# Reading a nanobody interface on FliW, one variant at a time

The surface covered by this nanobody lay across strands, short helices and loops of FliW, a flagellar assembly factor from Treponema sp. It offered a mixture of hydrophobic side chains, acidic groups and exposed backbone.

The target sequence: MSEQSEIFEKKLLIEKGLLGFETITNYSLTHADLEPFMWLKAEGEKNLAFLVVDPFILFSDYEIDVDDNSLSEIDIKNPSDVVVLTILTVSKTGEEPTANLQGPVIVNKNNNKAIQVVLSDPRWMTKHSITNQLETRGA

The starting nanobody: QVQLQESGGGLVQPGGSLRLSCAASGSISKIYSVGWYRQAPGKQRELVAAIYAFDYTSYADSVKGRFTISRDNAKNTVYLQMNSLKPEDTAVYYCTAIGGRNFRRYWGQGTQVTVSS

The two are predicted to dock like this:
């Protein structure tokens, strides 16, 4: 009865790494305490983890155009194979939390390969405040 | 291109139930996520429920335990079962899907739900 939830964990391979952390390629993705957030944790690095979320949950007008080369690098065949994650920044000093909508991480859920892309659409910036989206969701 | 058509809205008394349906043209298996948003007069459009990747479902706190989202891929249809309806649930409900090559969001035309005694 008390053991009904499944533990969610996906081992991800990010062959080109994340921007600023290009030498680290093995990550795990697990649920964070507050839904719908997740932890993207660097394997073998005790102090490196990123808070992430599917940006379509928070931003109703978000849309992305991922170049075919990036999709091909992780063997994406169909949009239904994709998971999209954005990296969040939570300030310790009272600044509003932000999402990097310009640099989403694209995951192939069938093989767990991922790539961080940089979008060219000028609507998407590296620091989008998420305070309003959190208030709208009632979180 | 994906087109979405809602049905099932209407007038209902508080405590009642409605089931919204959304028919999608094209294969729903090519769709990244499906969901329902609502917009009350003078308010911003807000998420009600969605099914995202990894079959993660998300619900607005105000509807948790009362509303259930589901989809039937064989019928290319998305549903929102709404139980224990309250006047605060009164809004235009929009079906939405994210899909296609560019991961664009598509919207239905909306269906009015009115909860009033």

Residues are numbered sequentially along each chain, not by an antibody scheme. All structures and effects of sequence changes came from computational prediction, not from measurement.

At the start, the binder's CDR1 reached the target's Ser80 and the strand from Val82 to Val84. CDR2 stretched from target Phe8 to Ile57, and CDR3 followed the acidic stretch between target Glu63 and Asp68. Each variant was built on, and compared with, the best design so far, which we will call the template.

## 1. Y32M, A53V and R105L

The first variant changed one residue in each CDR and was predicted to weaken binding. In CDR1, binder Tyr32 had hydrogen-bonded to target Asp54 and the Val84 backbone while nestling against Phe56, Val82, Val83 and Val84. Methionine kept only the Val82 contact. In CDR3, Leu105 lost arginine's hydrogen bonds to the backbone of target Phe56 and Ser60. Extra packing by Val53 in CDR2 apparently could not repay these losses, and the starting design remained the template.

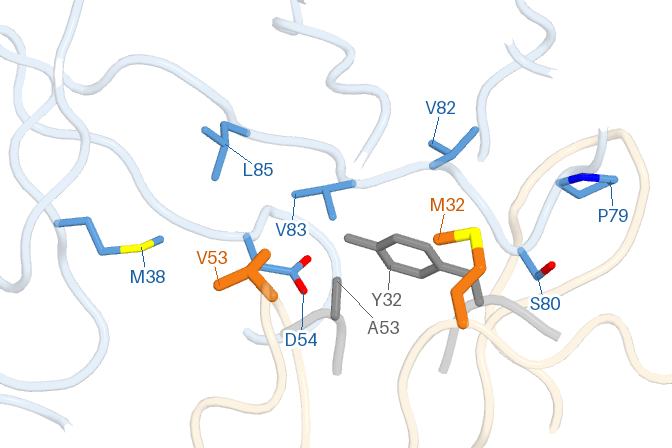
Y32M and A53V near target Met38, Asp54, Val82 and Val83, with old side chains in gray, new ones in orange and target residues in blue. Only one of the repeated predictions is pictured each time, with dashes for its possible hydrogen bonds; only those that persist from model to model count as bonds in the text.

## 2. A53S

With A53S alone, the modelled interaction got stronger. Binder Ala53 had rested against target Val83. Serine preserved that contact and added a hydrogen bond to target Asp54, so a hydroxyl probably helped by partnering the carboxylate at little cost in space. This variant became the template.

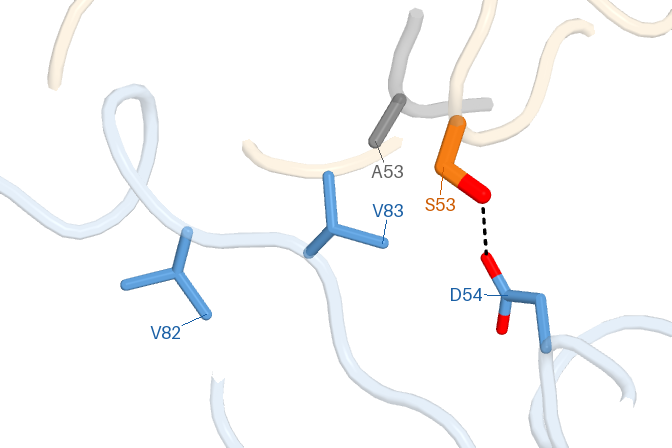
A53S beside target Asp54, Val82 and Val83.

## 3. N102G, R104K and R105H

These three CDR3 changes had a negative predicted effect and were dropped. Binder Gly102 retained the backbone hydrogen bond to target Ile64 but lost asparagine's packing against Asp65. Lys104 did not maintain arginine's contact with target Glu63, whereas His105 still bonded to the Ser60 backbone. The loop seemed to hold the acidic stretch more loosely, although no single change could be blamed.

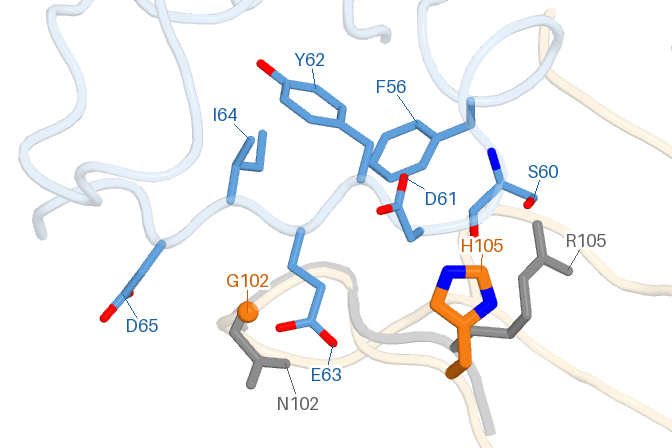
N102G and R105H alongside target Phe56 and the segment from Ser60 to Asp65.

## 4. S53V

Replacing the new serine, S53V was predicted to be deleterious. Binder Val53 touched target Met38, Asp54 and Val83 but could not hydrogen-bond to the aspartate. Neighbouring binder residues shifted too, with Phe54 leaving target Met38 and Tyr56 leaving Pro36. Broader packing at position 53 thus appeared a poor substitute for a well-placed hydroxyl, and serine stayed.

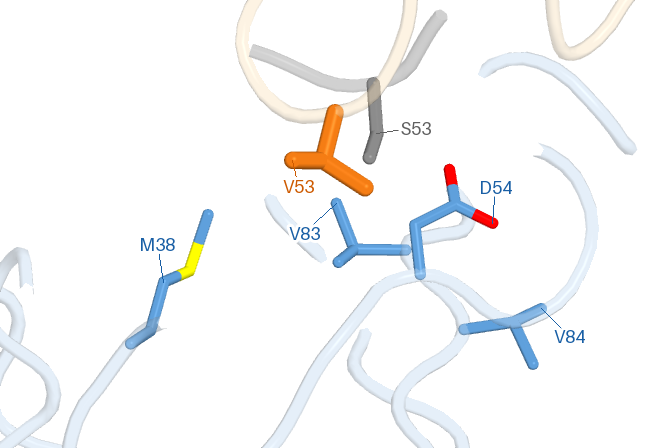
S53V among target Met38, Asp54, Val83 and Val84.

## 5. Y56E

The CDR2 change Y56E was predicted to be neutral. Binder Tyr56 had leaned on target Pro36 and Ile57 and hydrogen-bonded to Arg137. Glutamate instead touched target Phe8 and bonded to His31, while binder Tyr52 picked up Pro36. One set of contacts seemed to replace another, suggesting that the ring at position 56 was dispensable. The template was unchanged.

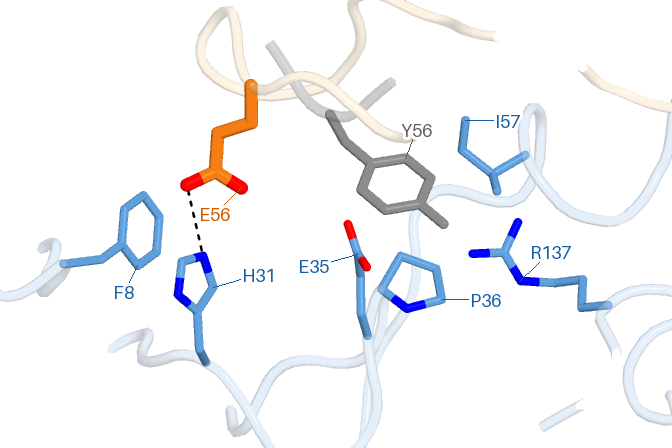
Y56E with target Phe8, His31, Pro36, Ile57 and Arg137.

## 6. S53G, Y56F and R105E

When S53G, Y56F and R105E were combined, the modelled interaction got weaker. Binder Gly53 lost the hydrogen bond to target Asp54, and Glu105 only grazed Ser60, since a charged carboxylate cannot donate a hydrogen bond to backbone as arginine does. Binder Phe56 settled against target Phe8, His31 and Met38, without tyrosine's bond to Arg137. The missing polar contacts plausibly outweighed the new packing, and none of these changes was kept.

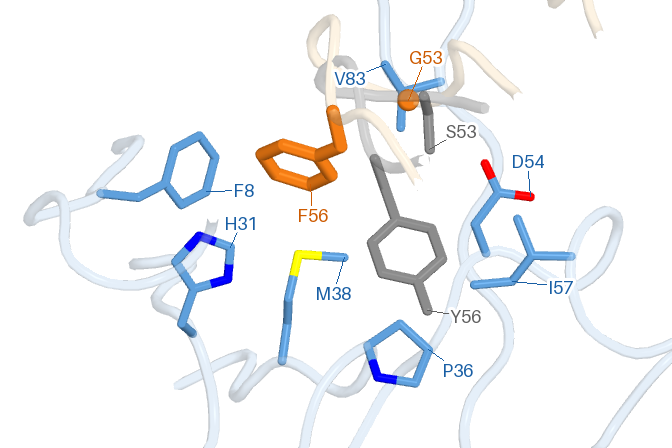
Y56F and S53G near target Phe8, His31, Met38, Asp54 and Val83.

## 7. Y52L, N102G and R104K

Joining Y52L in CDR2 to N102G and R104K in CDR3 was predicted to weaken binding. Binder Tyr52 had covered target Phe56 and Ile57, but the smaller leucine reached only Ile57. Gly102 again gave up target Asp65, and Lys104 scarcely reached Glu63. Because the two CDR3 changes had also appeared in variant 3, the leucine could not be singled out. The template stood.

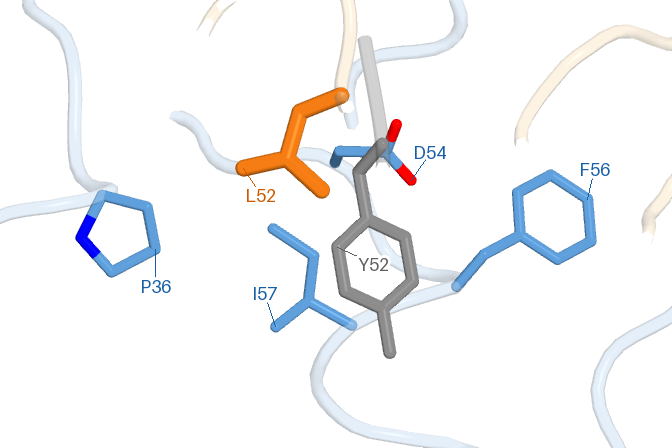
Y52L facing target Pro36, Asp54, Phe56 and Ile57.

## 8. Y56R

For Y56R, the predicted effect was positive. Binder Arg56 gave up tyrosine's contacts with target Ile57 and Arg137, lay against His31 and Met38, and hydrogen-bonded to the Pro36 backbone. Around it, binder Tyr52 exchanged target Phe56 for Pro36 and Asp54, and framework Leu47 met Ile57. Since glutamate had been tolerated here, arginine's reach and backbone bond were likelier explanations than charge alone. Arg56 joined Ser53 in the template.

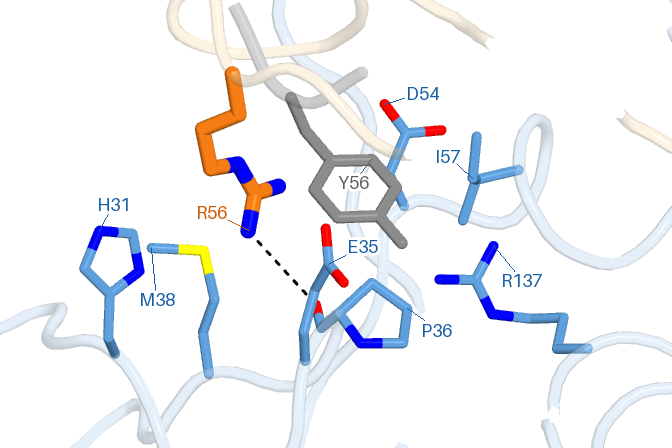
Y56R amid target His31, Glu35, Pro36, Met38 and Ile57.

## 9. Y32H, Y52W and R101K

This variant, carrying Y32H, Y52W and R101K, was predicted to weaken binding greatly and was set aside. Binder Trp52 kept tyrosine's packing partners, and Lys101 kept the salt bridge to target Asp68. His32, however, bonded to the backbone of target Pro79 and Val82, abandoning Asp54, Phe56 and Val84. The shorter ring's failure to span that site was the most plausible cause, though it was not tested alone.

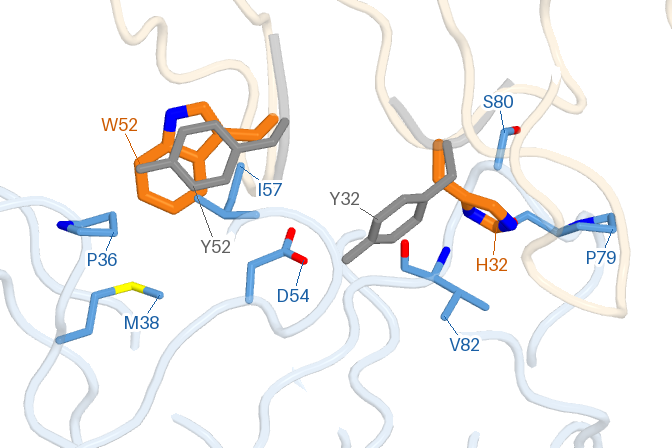
Y32H and Y52W with target Pro36, Asp54, Ile57, Pro79 and Val82.

## 10. I31F, S58Y and F103L

Together, I31F, S58Y and F103L were predicted to be beneficial. In CDR2, binder Tyr58 traded serine's hydrogen bond to target Arg137 for packing on Ile57. In CDR3, Leu103 held target Ile64 but released Val82, and in CDR1, Phe31 merely brushed Ser80, as isoleucine had. Covering the hydrophobic Ile57 may have helped, but the credit belonged to the group, and all three entered the template.

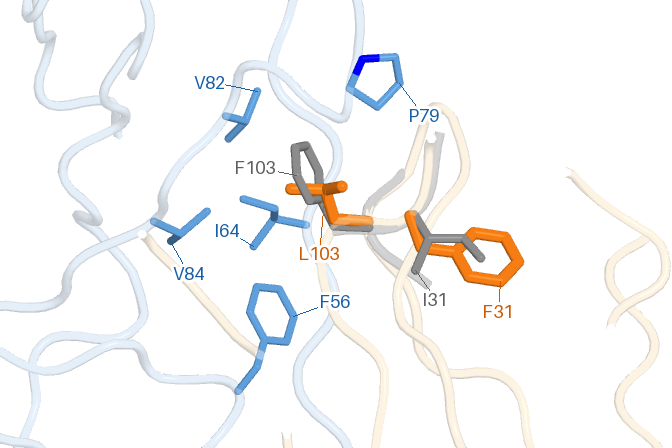
F103L and I31F near target Phe56, Ile64, Pro79, Val82 and Val84.

## 11. I98V

Trimming a CDR3 side chain with I98V left the modelled interaction about as strong. Valine, like isoleucine, sat against target Phe56, and binder Leu103 now touched that ring too. The extra carbon appeared unnecessary, but with no gain the template retained Ile98.

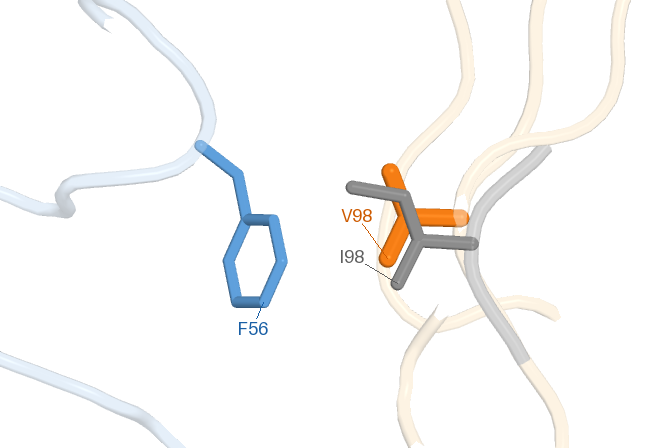
I98V next to target Phe56.

## 12. Y52H, Y58S and Y59F

The predicted effect of Y52H, Y58S and Y59F, all in CDR2, was negative. Binder His52 kept target Ile57 but lost Pro36 and Asp54. Ser58 and framework Leu47 both left Ile57, while position 59 had no lasting target contact before or after. Thinner cover around that isoleucine probably mattered, despite a new salt bridge from binder Arg56 to target Glu35. The tyrosines stayed.

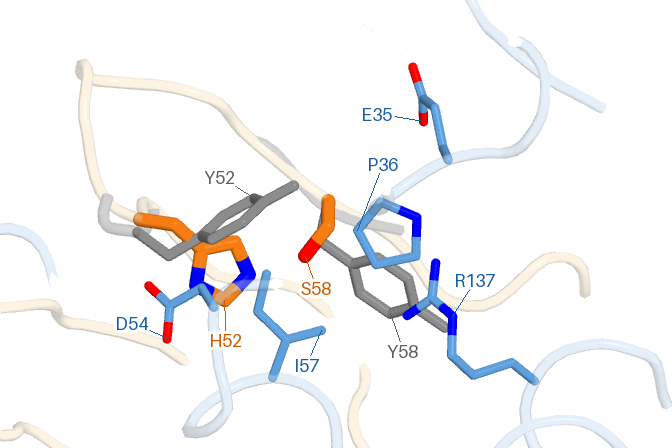
Y52H and Y58S around target Glu35, Pro36, Asp54, Ile57 and Arg137.

## 13. I98F

With I98F, the modelled interaction became much weaker. Binder Phe98 still met target Phe56 and also reached Glu63. Farther along CDR3, however, Arg101 lost its salt bridge to target Asp65 and its bond to the Val66 backbone, and Asn102 left Asp65. As valine had been tolerated, the likely problem was bulk displacing the loop. Isoleucine was retained.

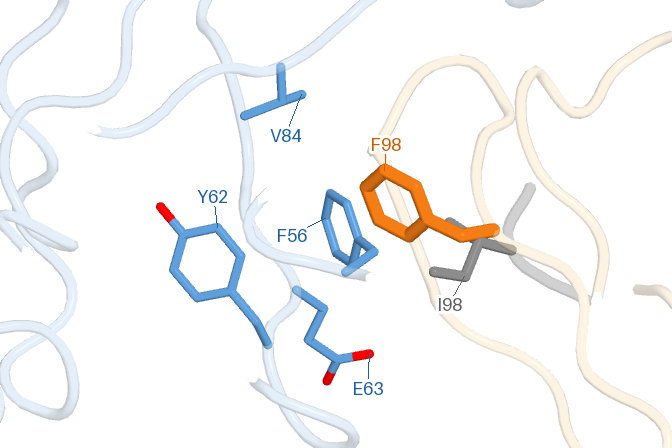
I98F beside target Phe56, Tyr62, Glu63 and Val84.

## 14. Y52F, S53L and R104Y

A large predicted weakening followed Y52F, S53L and R104Y, so the template held. Binder Phe52 lost target Pro36, while Tyr104 still touched Glu63, though without a complementary charge. Leu53 pressed against target Met38, Asp54, Val83 and Leu85 but forfeited serine's hydrogen bond. That echoed Val53 and suggested a poor fit for hydrophobic bulk, although the other changes may have contributed.

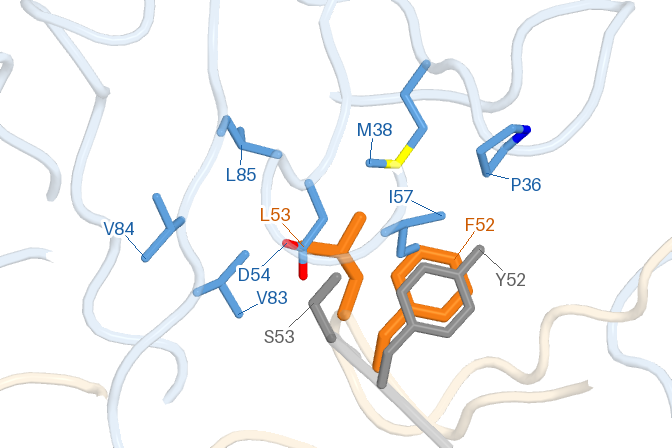
Y52F and S53L among target Pro36, Met38, Asp54, Ile57, Val83 and Leu85.

## 15. R104K

On its own, R104K was predicted to have little effect on binding. Binder Lys104 hardly touched target Glu63, where arginine had packed, and elsewhere binder Tyr58 gained contact with target Arg137. Close packing on Glu63 therefore seemed dispensable in this template, hinting that the accompanying changes had mattered more in variants 3 and 7. Arg104 stayed.

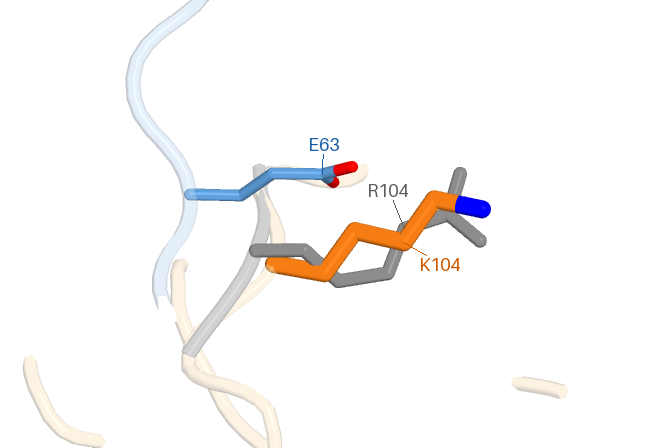
R104K near target Glu63.

## What FliW asked of a binder

The best design was variant 10, which carried I31F, A53S, Y56R, S58Y and F103L. Its interface was modelled with confidence, and it was predicted to bind far more strongly than the start.

The final sequence: QVQLQESGGGLVQPGGSLRLSCAASGSISKFYSVGWYRQAPGKQRELVAAIYSFDRTYYADSVKGRFTISRDNAKNTVYLQMNSLKPEDTAVYYCTAIGGRNLRRYWGQGTQVTVSS

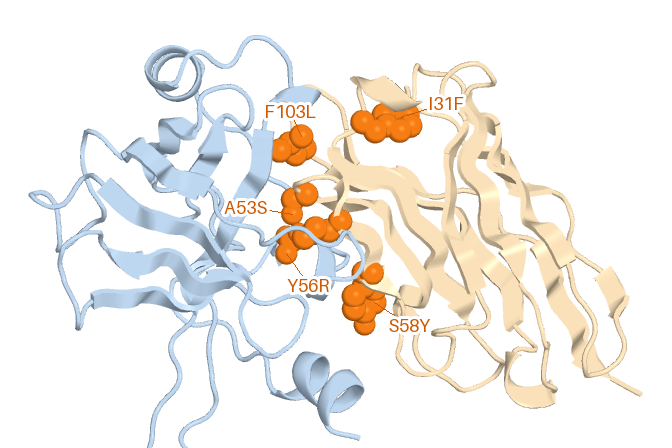
The whole final complex, with the target in pale blue, the binder in pale orange and side chains that differ from the start as orange spheres.

The predictions favored two binder hydroxyls aimed at target Asp54: Tyr32, whose ring also covered Phe56 and the valine strand, and the small Ser53. They favored Arg56 reaching the target's Pro36 backbone, and designs with Tyr52 and Tyr58 around target Ile57. Binder Phe54, never varied, supplied broad packing that included target Leu29 and Val83.

In CDR3, the predictions favored a compact aliphatic residue at position 98, with Ile or Val against target Phe56. The preferred loop placed Arg101 by target Asp65 and Asp68, Asn102 on Asp65, Leu103 on Ile64 and Arg105 on the backbone of Phe56 and Ser60, while position 104 accepted Arg or Lys.

The clearest things to avoid were valine at binder position 53 and phenylalanine at 98. Replacing Tyr32, Tyr52, Asn102 or Arg105 also looked unfavorable, though only in combinations. On this surface, added packing was not predicted to pay when it came at the expense of well-placed hydrogen bonds and salt bridges.